# A nanobody against YtxJ

The target was the bacillithiol system protein YtxJ from Bacillaceae.

Target sequence: MDAVVIQTREEFEQLSNQYQNFILFKHSLTCPISAEAKREFDLFCKETDTPVFILYVQKARDLSNEIAFLYSVKHESPQILIFKNNQVIWSDSHSNIKHDLITRQVEQTLK

Starting nanobody, numbered sequentially along the chain: QVQLQESGGGLVQAGGSLRLSCAASERLFSRYTVGWFRQAPGREREFLAQIRFSDDSTYYAESVKDRTTISRDNAKNTVYLEMNNLNADDTGIYFCAAAKRRRTYRGPPDLYWGQGTQVTVSS

Computed backbone of the complex, before any changes:
């Protein structure tokens, strides 16, 4: 499944109203660690039926900071967030973002 | 709909401390999280601290956690930010924000901002 890009608060509100369970990846366009994490996220996306979304921190900085505040999750970049019933139930960041770990977490929390 | 009013800004000497207040127009109850942000001239708004009203848990930005405290006074319906050992990099507009969780958990929390209060640190 291809991840849907979001940038605005309004786009996030729309997906949050439509899906109670989804995954958001925060990607930094200028960070080598984030490029590696993006490759791992893309591998996971190919195998999942869970709705997947991505924001680019440089283009969606206000939204990225608002999500951290709204859901009480420390902002990291790169960062992956699993939402269940519109709450963040798991997150990880940096070099810990691996497709097999994401898959296990989705199975343990969303399945 | 909650309105937030910051106060306590102004001119502060380097090495000094600030204590900002965020007064809310309605009672802040367990569905609220209140936080502080700041914006230096020409820079993006940065998160400083937050307090969750359901359990009083606090969270601080790494860059300021050693010298910053967020607290609340329920009788005054006010949230405070204290920051010690100020330097010129702490100059900026300080904003209070509130996130109110919806009863049904449909969609994201509602987000409210104060108008901000200026803090200027002189040497």
């Amino acid at each position: 499944m291809d991840a849907v890009v979001i940038q605005t608060r309004e786009e996030f509100e729309q997906l949050s109203n439509q899906y109670q369970n989804f995954i958001l990846f925060k990607h930094s366009l200028t960070c080598p660690i984030s490029a590696e994490a993006k490759r791992e996220f893309d591998l996971f996306c190919k195998e999942t039926d869970t709705p997947v979304f991505i924001l680019y921190v440089q283009k969606a900085r206000d939204l990225s900071n608002e999500i951290a505040f709204l859901y009480s999750v420390k902002h990291e970049s790169p960062q992956i967030l699993i939402f269940k019933n519109n709450q963040v139930i798991w997150s990880d960041s940096h070099s810990n973002i691996k497709h097999d770990l994401i898959t296990r977490q989705v199975e343990q929390t969303l399945k | 709909q909650v309105q937030l009013q910051e106060s306590g800004g102004g001119l502060v000497q380097a090495g000094g401390s600030l204590r900002l207040s965020c007064a809310a127009s309605e009672r802040l109850f367990s569905r609220y999280t209140v936080g502080w942000f700041r914006q230096a001239p020409g820079r993006e708004r940065e998160f400083l601290a937050q307090i969750r009203f359901s359990d009083d848990s606090t969270y601080y930005a790494e860059s300021v956690k050693d010298r910053t405290t967020i607290s609340r006074d329920n009788a005054k319906n006010t949230v405070y930010l204290e920051m010690n050992n100020l330097n010129a990099d702490d100059t900026g507009i300080y904003f209070c924000a509130a996130a109110k969780r919806r009863r049904t958990y449909r969609g994201p929390p509602d987000l409210y901002w104060g108008q901000g209060t200026q803090v200027t640190v002189s040497s």

All structures and binding outcomes here were computed rather than measured.

## The CDR3 loop

Trial 1 made Y105W and G107A in the starting binder, the first reference. Y105 had packed against target Q87 and formed a backbone hydrogen bond with target N86, while G107 had one with target N17. What the pair did, basically, was reduce predicted binding. W105 kept its bond and moved against target N85, but A107 lost its bond, perhaps because this turn needed glycine's flexibility.

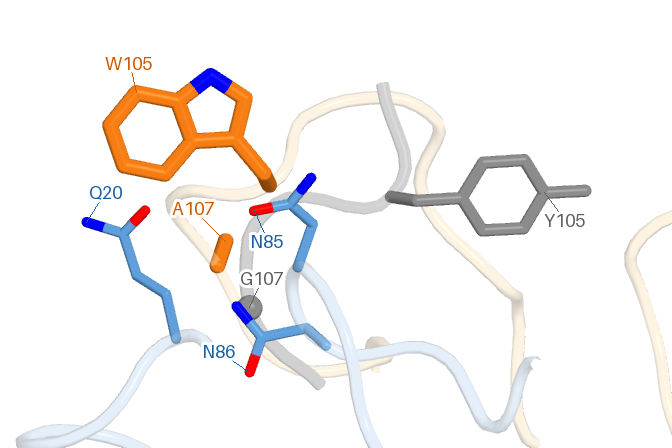
Y105W and G107A near target N85 and N86, with old side chains gray, new ones orange and target residues blue. The close-ups each come from a single predicted structure, whose polar contacts are dashed; the description keeps to bonds found in a majority of the models.

Trial 2 combined R106S and P108D. R106 had grazed target N17 and N86, and P108 had rested on target F12 and E13. The mutations severely compromised predicted affinity. No reliable pose emerged, plausibly because aspartate put a negative charge beside an aromatic ring and another acid.

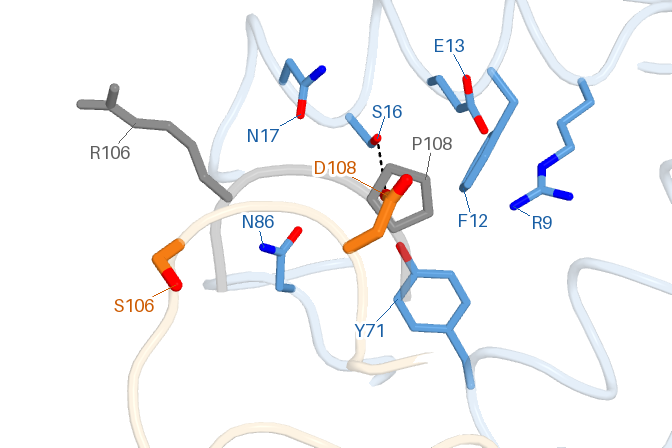
R106S and P108D with target F12, E13, N17 and N86.

Trial 3 paired P108D with A99G, removing a methyl group that had touched target F69 and L70. For the target, this pair was predicted to be very unfavorable. The binder again could not be placed confidently, which cast suspicion on the shared P108D.

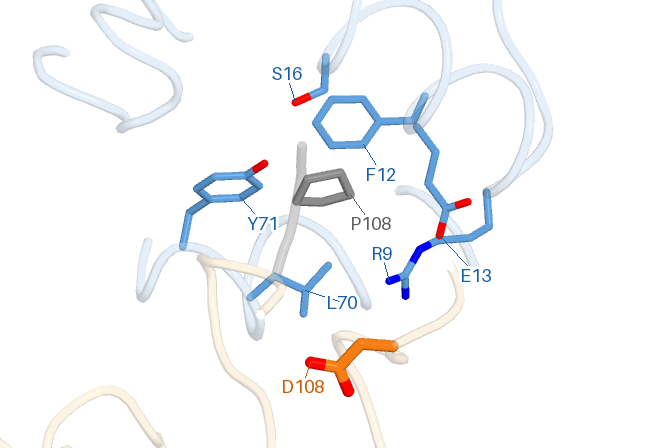
P108D, overlaid on the earlier pose, near target F12 and E13.

Trial 4 introduced G107I and L111T. G107 had bonded to target N17, and L111 had lain against target E66, F69 and L70. The predicted change in binding was a decrease. The pose shifted, I107 only brushed target N86, T111 hardly reached F69 and L70, and binder A99 lost L70. Threonine was probably too short and polar for this hydrophobic patch.

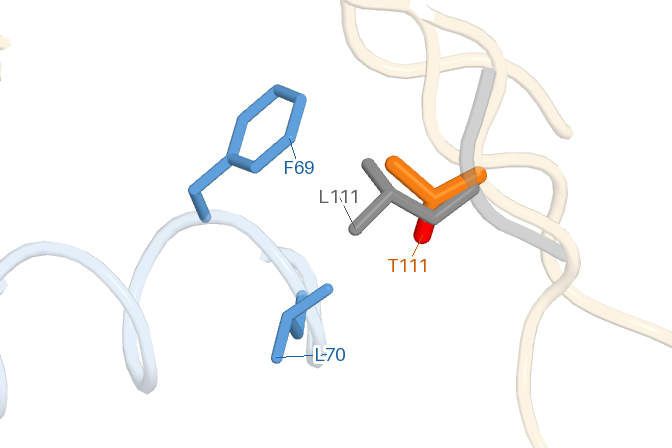
L111T near target F69 and L70, with the old binder overlaid on the new pose.

Trial 5 tested R106I and P109T. R106 had made only glancing contacts, whereas P109 had packed against target L70 and Y71. With these mutations, the reference was predicted to remain by far the better binder. The variant had no dependable pose. Losing proline may have cost both nonpolar packing and loop rigidity.

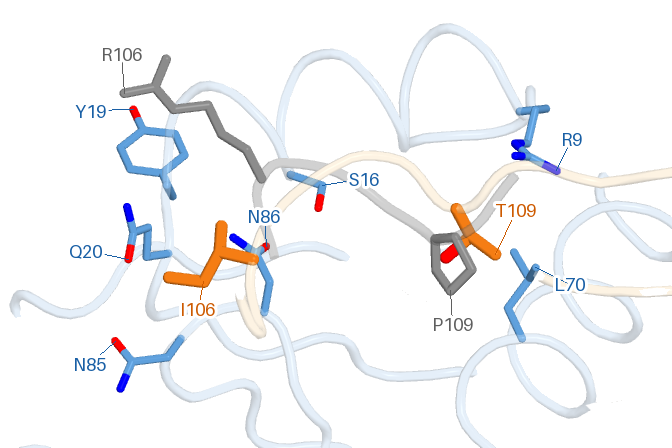
R106I and P109T, overlaid on the earlier pose, near target Q20, L70 and N86.

## Around target F69 and L70

Trial 6 combined A99G with D110N. A99 had contacted target F69 and L70, and D110 had no steady partner. Bearing these substitutions, the binder was predicted to bind more strongly, and it became the reference. G99 and N110 touched the target only lightly, but binder Y105 gained a hydrogen bond to target Q87 and binder P108 reached target S16. A smaller side chain or one less charge may have let the loop settle. A99G being tolerated here further implicated P108D in trial 3.

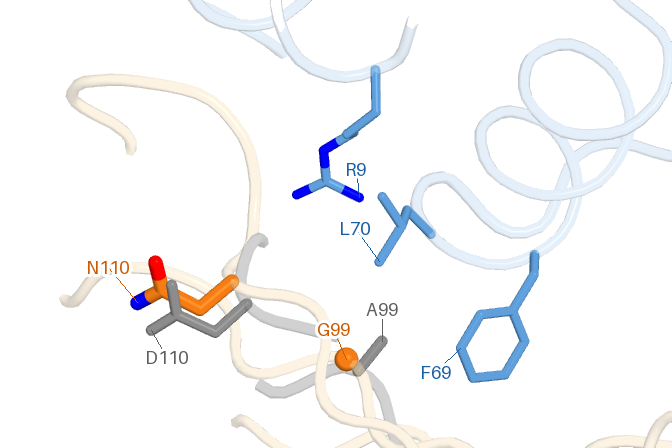
A99G and D110N with target R9, F69 and L70.

Trial 7 made A97W and N110L. A97 had sat against target F69, and N110 had skimmed target R9 and L70. What these did, in essence, was sharply reduce modelled binding. No convincing pose formed, possibly because tryptophan could not fit where a methyl group had already met F69.

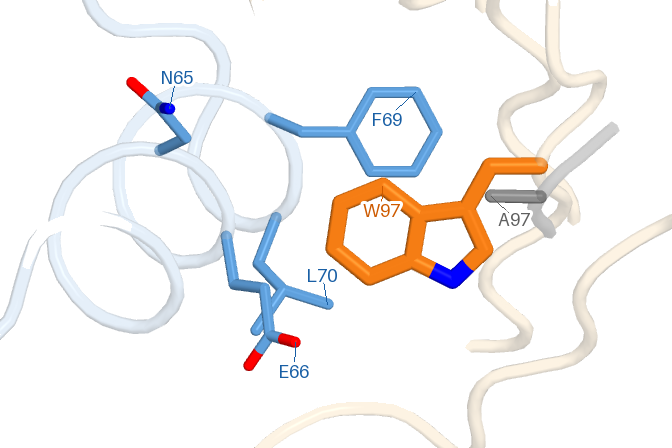
A97W with target N65, E66, F69 and L70.

Trial 8 tried Y105F and L111I. Y105 had hydrogen-bonded to target N86 and Q87, and L111 now spanned target R9, E66, F69 and L70. The mutations greatly compromised predicted affinity. The pose became uncertain although both swaps were conservative. Isoleucine branches closer to the backbone and may have fitted poorly, but the tyrosine hydroxyl was lost too.

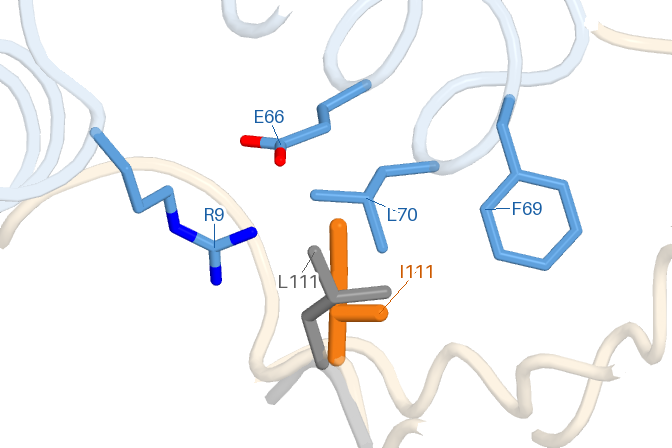
L111I, overlaid on the earlier pose, with target R9, E66, F69 and L70.

Trial 9 paired Q50F in CDR2 with G107H. Q50 had packed against target F69 and hydrogen-bonded to target S72, while G107 had lightly touched target S16, N17 and N86. The computed effect was strongly unfavorable. No pose was trustworthy. Phenylalanine could not replace the bond to S72, and either new ring may have crowded the interface.

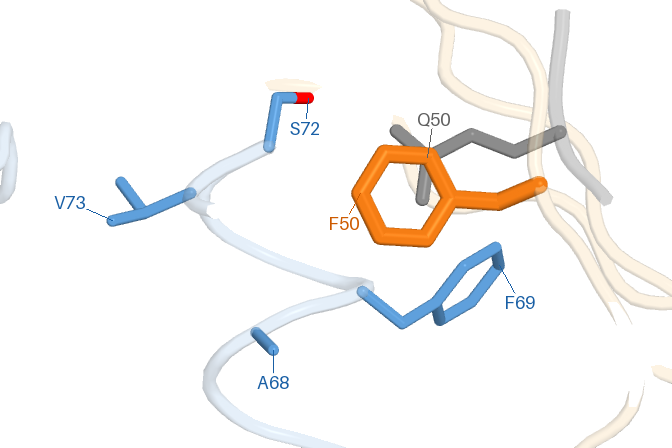
Q50F with target A68, F69 and S72.

## CDR1 and the CDR3 contacts near target N86

Trial 10 introduced F29D in CDR1 and Y105K. F29 had no lasting target contact, and Y105 had engaged target N86 and Q87. Predicted binding increased, and this design became the reference. D29 stayed clear of the target, while K105 packed against target N85 and bonded to N86 backbone to backbone. Binder G107 gained backbone bonds with target S16 and N86, and binder P108 exchanged S16 for target F12. Better main-chain pairing was a plausible cause, though neither mutation was tested alone.

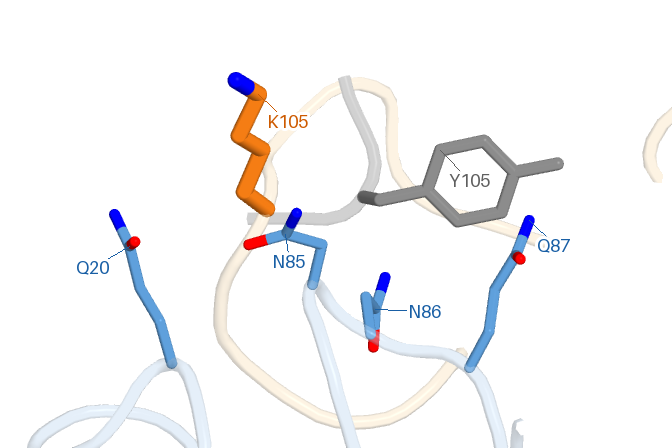
Y105K with target Q20, N85, N86 and Q87.

Trial 11 made G35Y in CDR1 and G99R. Both glycines had grazed target F69, and G99 also target L70. Set against this variant, the reference was predicted to bind far better. The binder found no reliable pose, suggesting too little room over F69 for one or both large side chains.

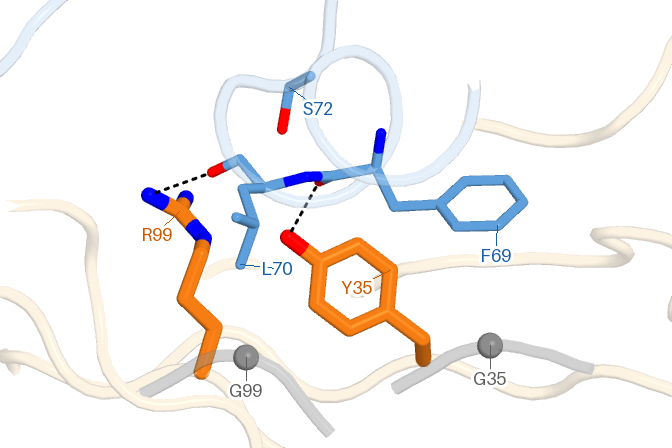
G35Y and G99R with target F69, L70 and S72.

Trial 12 combined T104S with the reversion K105Y. Both old residues had made backbone bonds with target N86, and K105 had also touched target N85. Bearing these substitutions, the binder was predicted to bind about as strongly, and the reference stayed. Y105 kept an N86 bond and returned to target Q87, while S104 lost steady contact and binder G107 lost both its bonds. That so little followed argued against crediting lysine alone for trial 10.

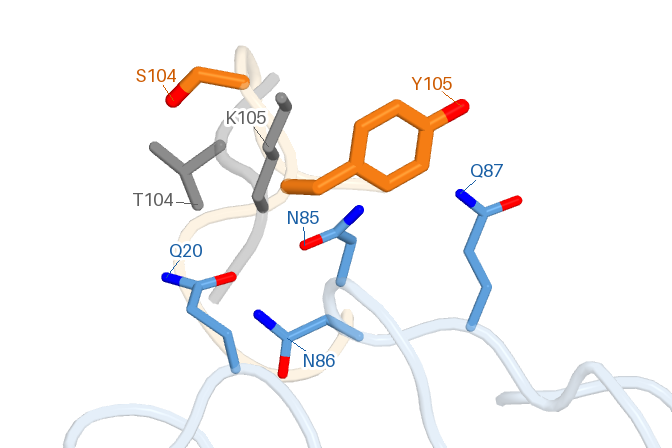
T104S and K105Y with target N85, N86 and Q87.

Trial 13 tested R106S and G107Q. R106 had now packed against target N17 and Q20, and G107 had bonded to target S16 and N86. The net effect was to reduce predicted binding. Both new residues made backbone bonds with N86, but the S16 bond and the packing at 106 disappeared, and binder P108 left target F12. As before, a side chain at 107 may have disturbed the turn.

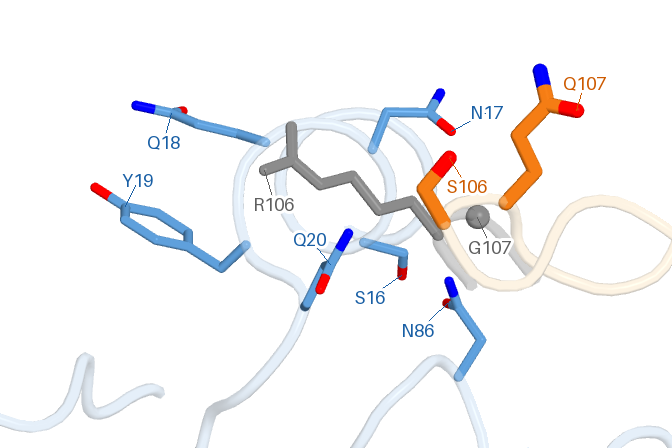
R106S and G107Q with target S16, N17, Q20 and N86.

Trial 14 paired V34Y in CDR1 with N110W. V34 had only just reached target F69, and N110 target R9 and L70. The mutations badly compromised predicted affinity. No confident placement was found. As in trial 7, added bulk near F69 and L70 was a likely cause, so light contact need not have meant spare room.

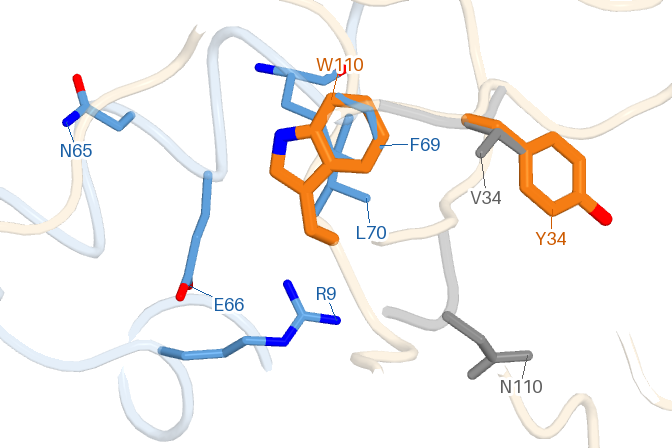
V34Y and N110W, overlaid on the earlier pose, with target R9, F69 and L70.

## From the end of CDR3 to the interface edges

Trial 15 made A97S and L111I. A97 had touched target F69, and L111 target R9, E66, F69 and L70. The pair was predicted to be unfavorable. S97 still met F69, but I111 retained only F69 and L70. Binder P109 lost a backbone bond with R9, and binder E44 came close to the like-charged target D62. Leucine's shape seemed to matter as well as its hydrophobicity.

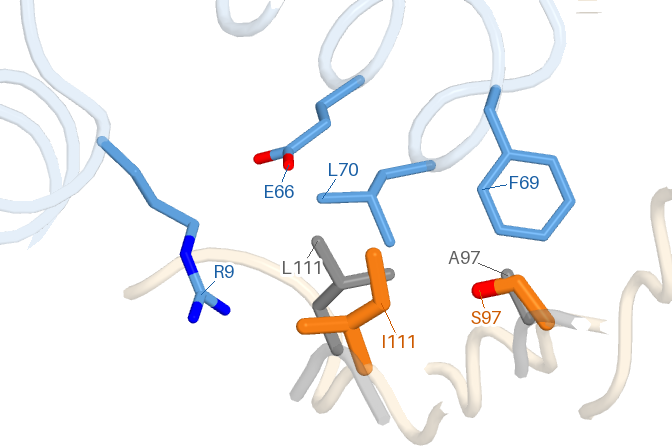
A97S and L111I with target R9, E66, F69 and L70.

Trial 16 introduced K105G and R106Y. K105 had engaged target N85 and N86, and R106 target N17 and Q20. The computed change in binding was a decrease. Y106 preserved the packing and added a hydrogen bond to Q20, but G105 scarcely touched N86. Glycine may have loosened the backbone there by more than the new bond repaid.

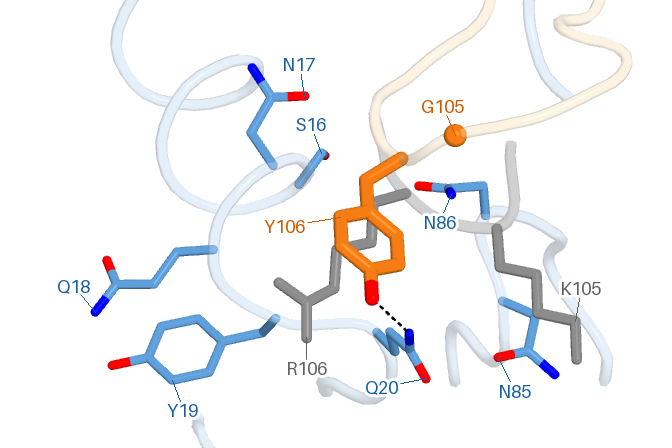
K105G and R106Y with target N17, Q20, N85 and N86.

Trial 17 combined Y59L in CDR2 with L111E. Y59 had lain against target K74, and L111 against target R9, E66, F69 and L70. With these mutations in place, the reference was still expected to be the better binder. L59 kept its contact, and salt bridges formed from E111 to R9 and from binder E62 to K74. However, E111 lost F69 and sat near the negative E66, which probably outweighed those gains.

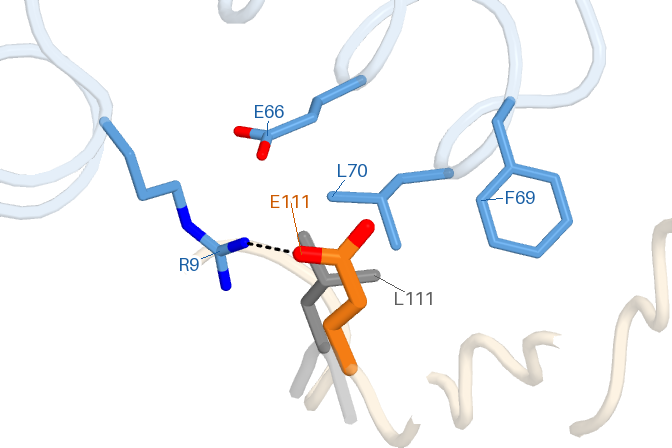
L111E with target R9, E66, F69 and L70.

Trial 18 tested Y59Q and P109G. Y59 had packed against target K74, while P109 had covered target L70 and Y71 and made a backbone bond with target R9. Bearing these substitutions, the binder was predicted to bind far less strongly. G109 kept the bond but lost the packing, Q59 only grazed K74 and its neighbors, and binder L111 left R9. A new bond from binder R101 to the L70 backbone apparently could not offset the lost nonpolar contact.

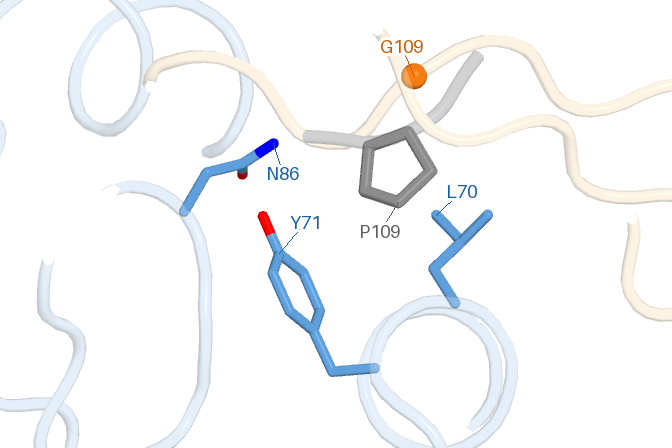
P109G with target L70, Y71 and N86.

## What the target wants

The best design came from trial 10 and carried F29D, A99G, Y105K and D110N. It was predicted to bind far better than the start, with moderate confidence in its interface.

Final sequence: QVQLQESGGGLVQAGGSLRLSCAASERLDSRYTVGWFRQAPGREREFLAQIRFSDDSTYYAESVKDRTTISRDNAKNTVYLEMNNLNADDTGIYFCAAGKRRRTKRGPPNLYWGQGTQVTVSS

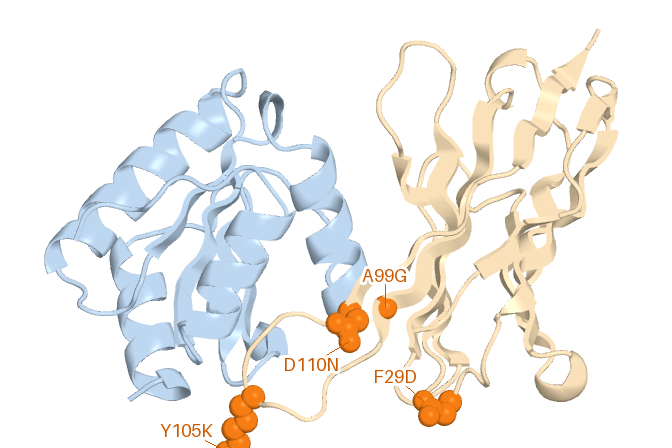
The final complex, with the target pale blue, the binder pale orange and side chains changed from the start as orange spheres.

The predictions favored a close, largely nonpolar fit around target F69 and L70, made by binder T33, F37, A97, P109 and L111, with Q50 adding a hydrogen bond to target S72. Leucine was preferred at 111, and proline at 108 and 109, where the rings covered target F12, E13, L70 and Y71. At the edges, binder E44 paired with target R61 and binder Y59 lay against target K74, in the final design as at the start.

Near target S16 and N86, the predictions favored backbone hydrogen bonds from binder residues 104, 105 and 107. Glycine suited 107, either lysine or tyrosine served at 105, and a long side chain at 106 reached target N17 and Q20.

They disfavored bulk at binder positions 34, 35, 50, 97, 99 and 110, an acid at 108 or 111, and trading nonpolar packing for a polar bond. Because every trial changed two residues, each single-position preference remained an inference.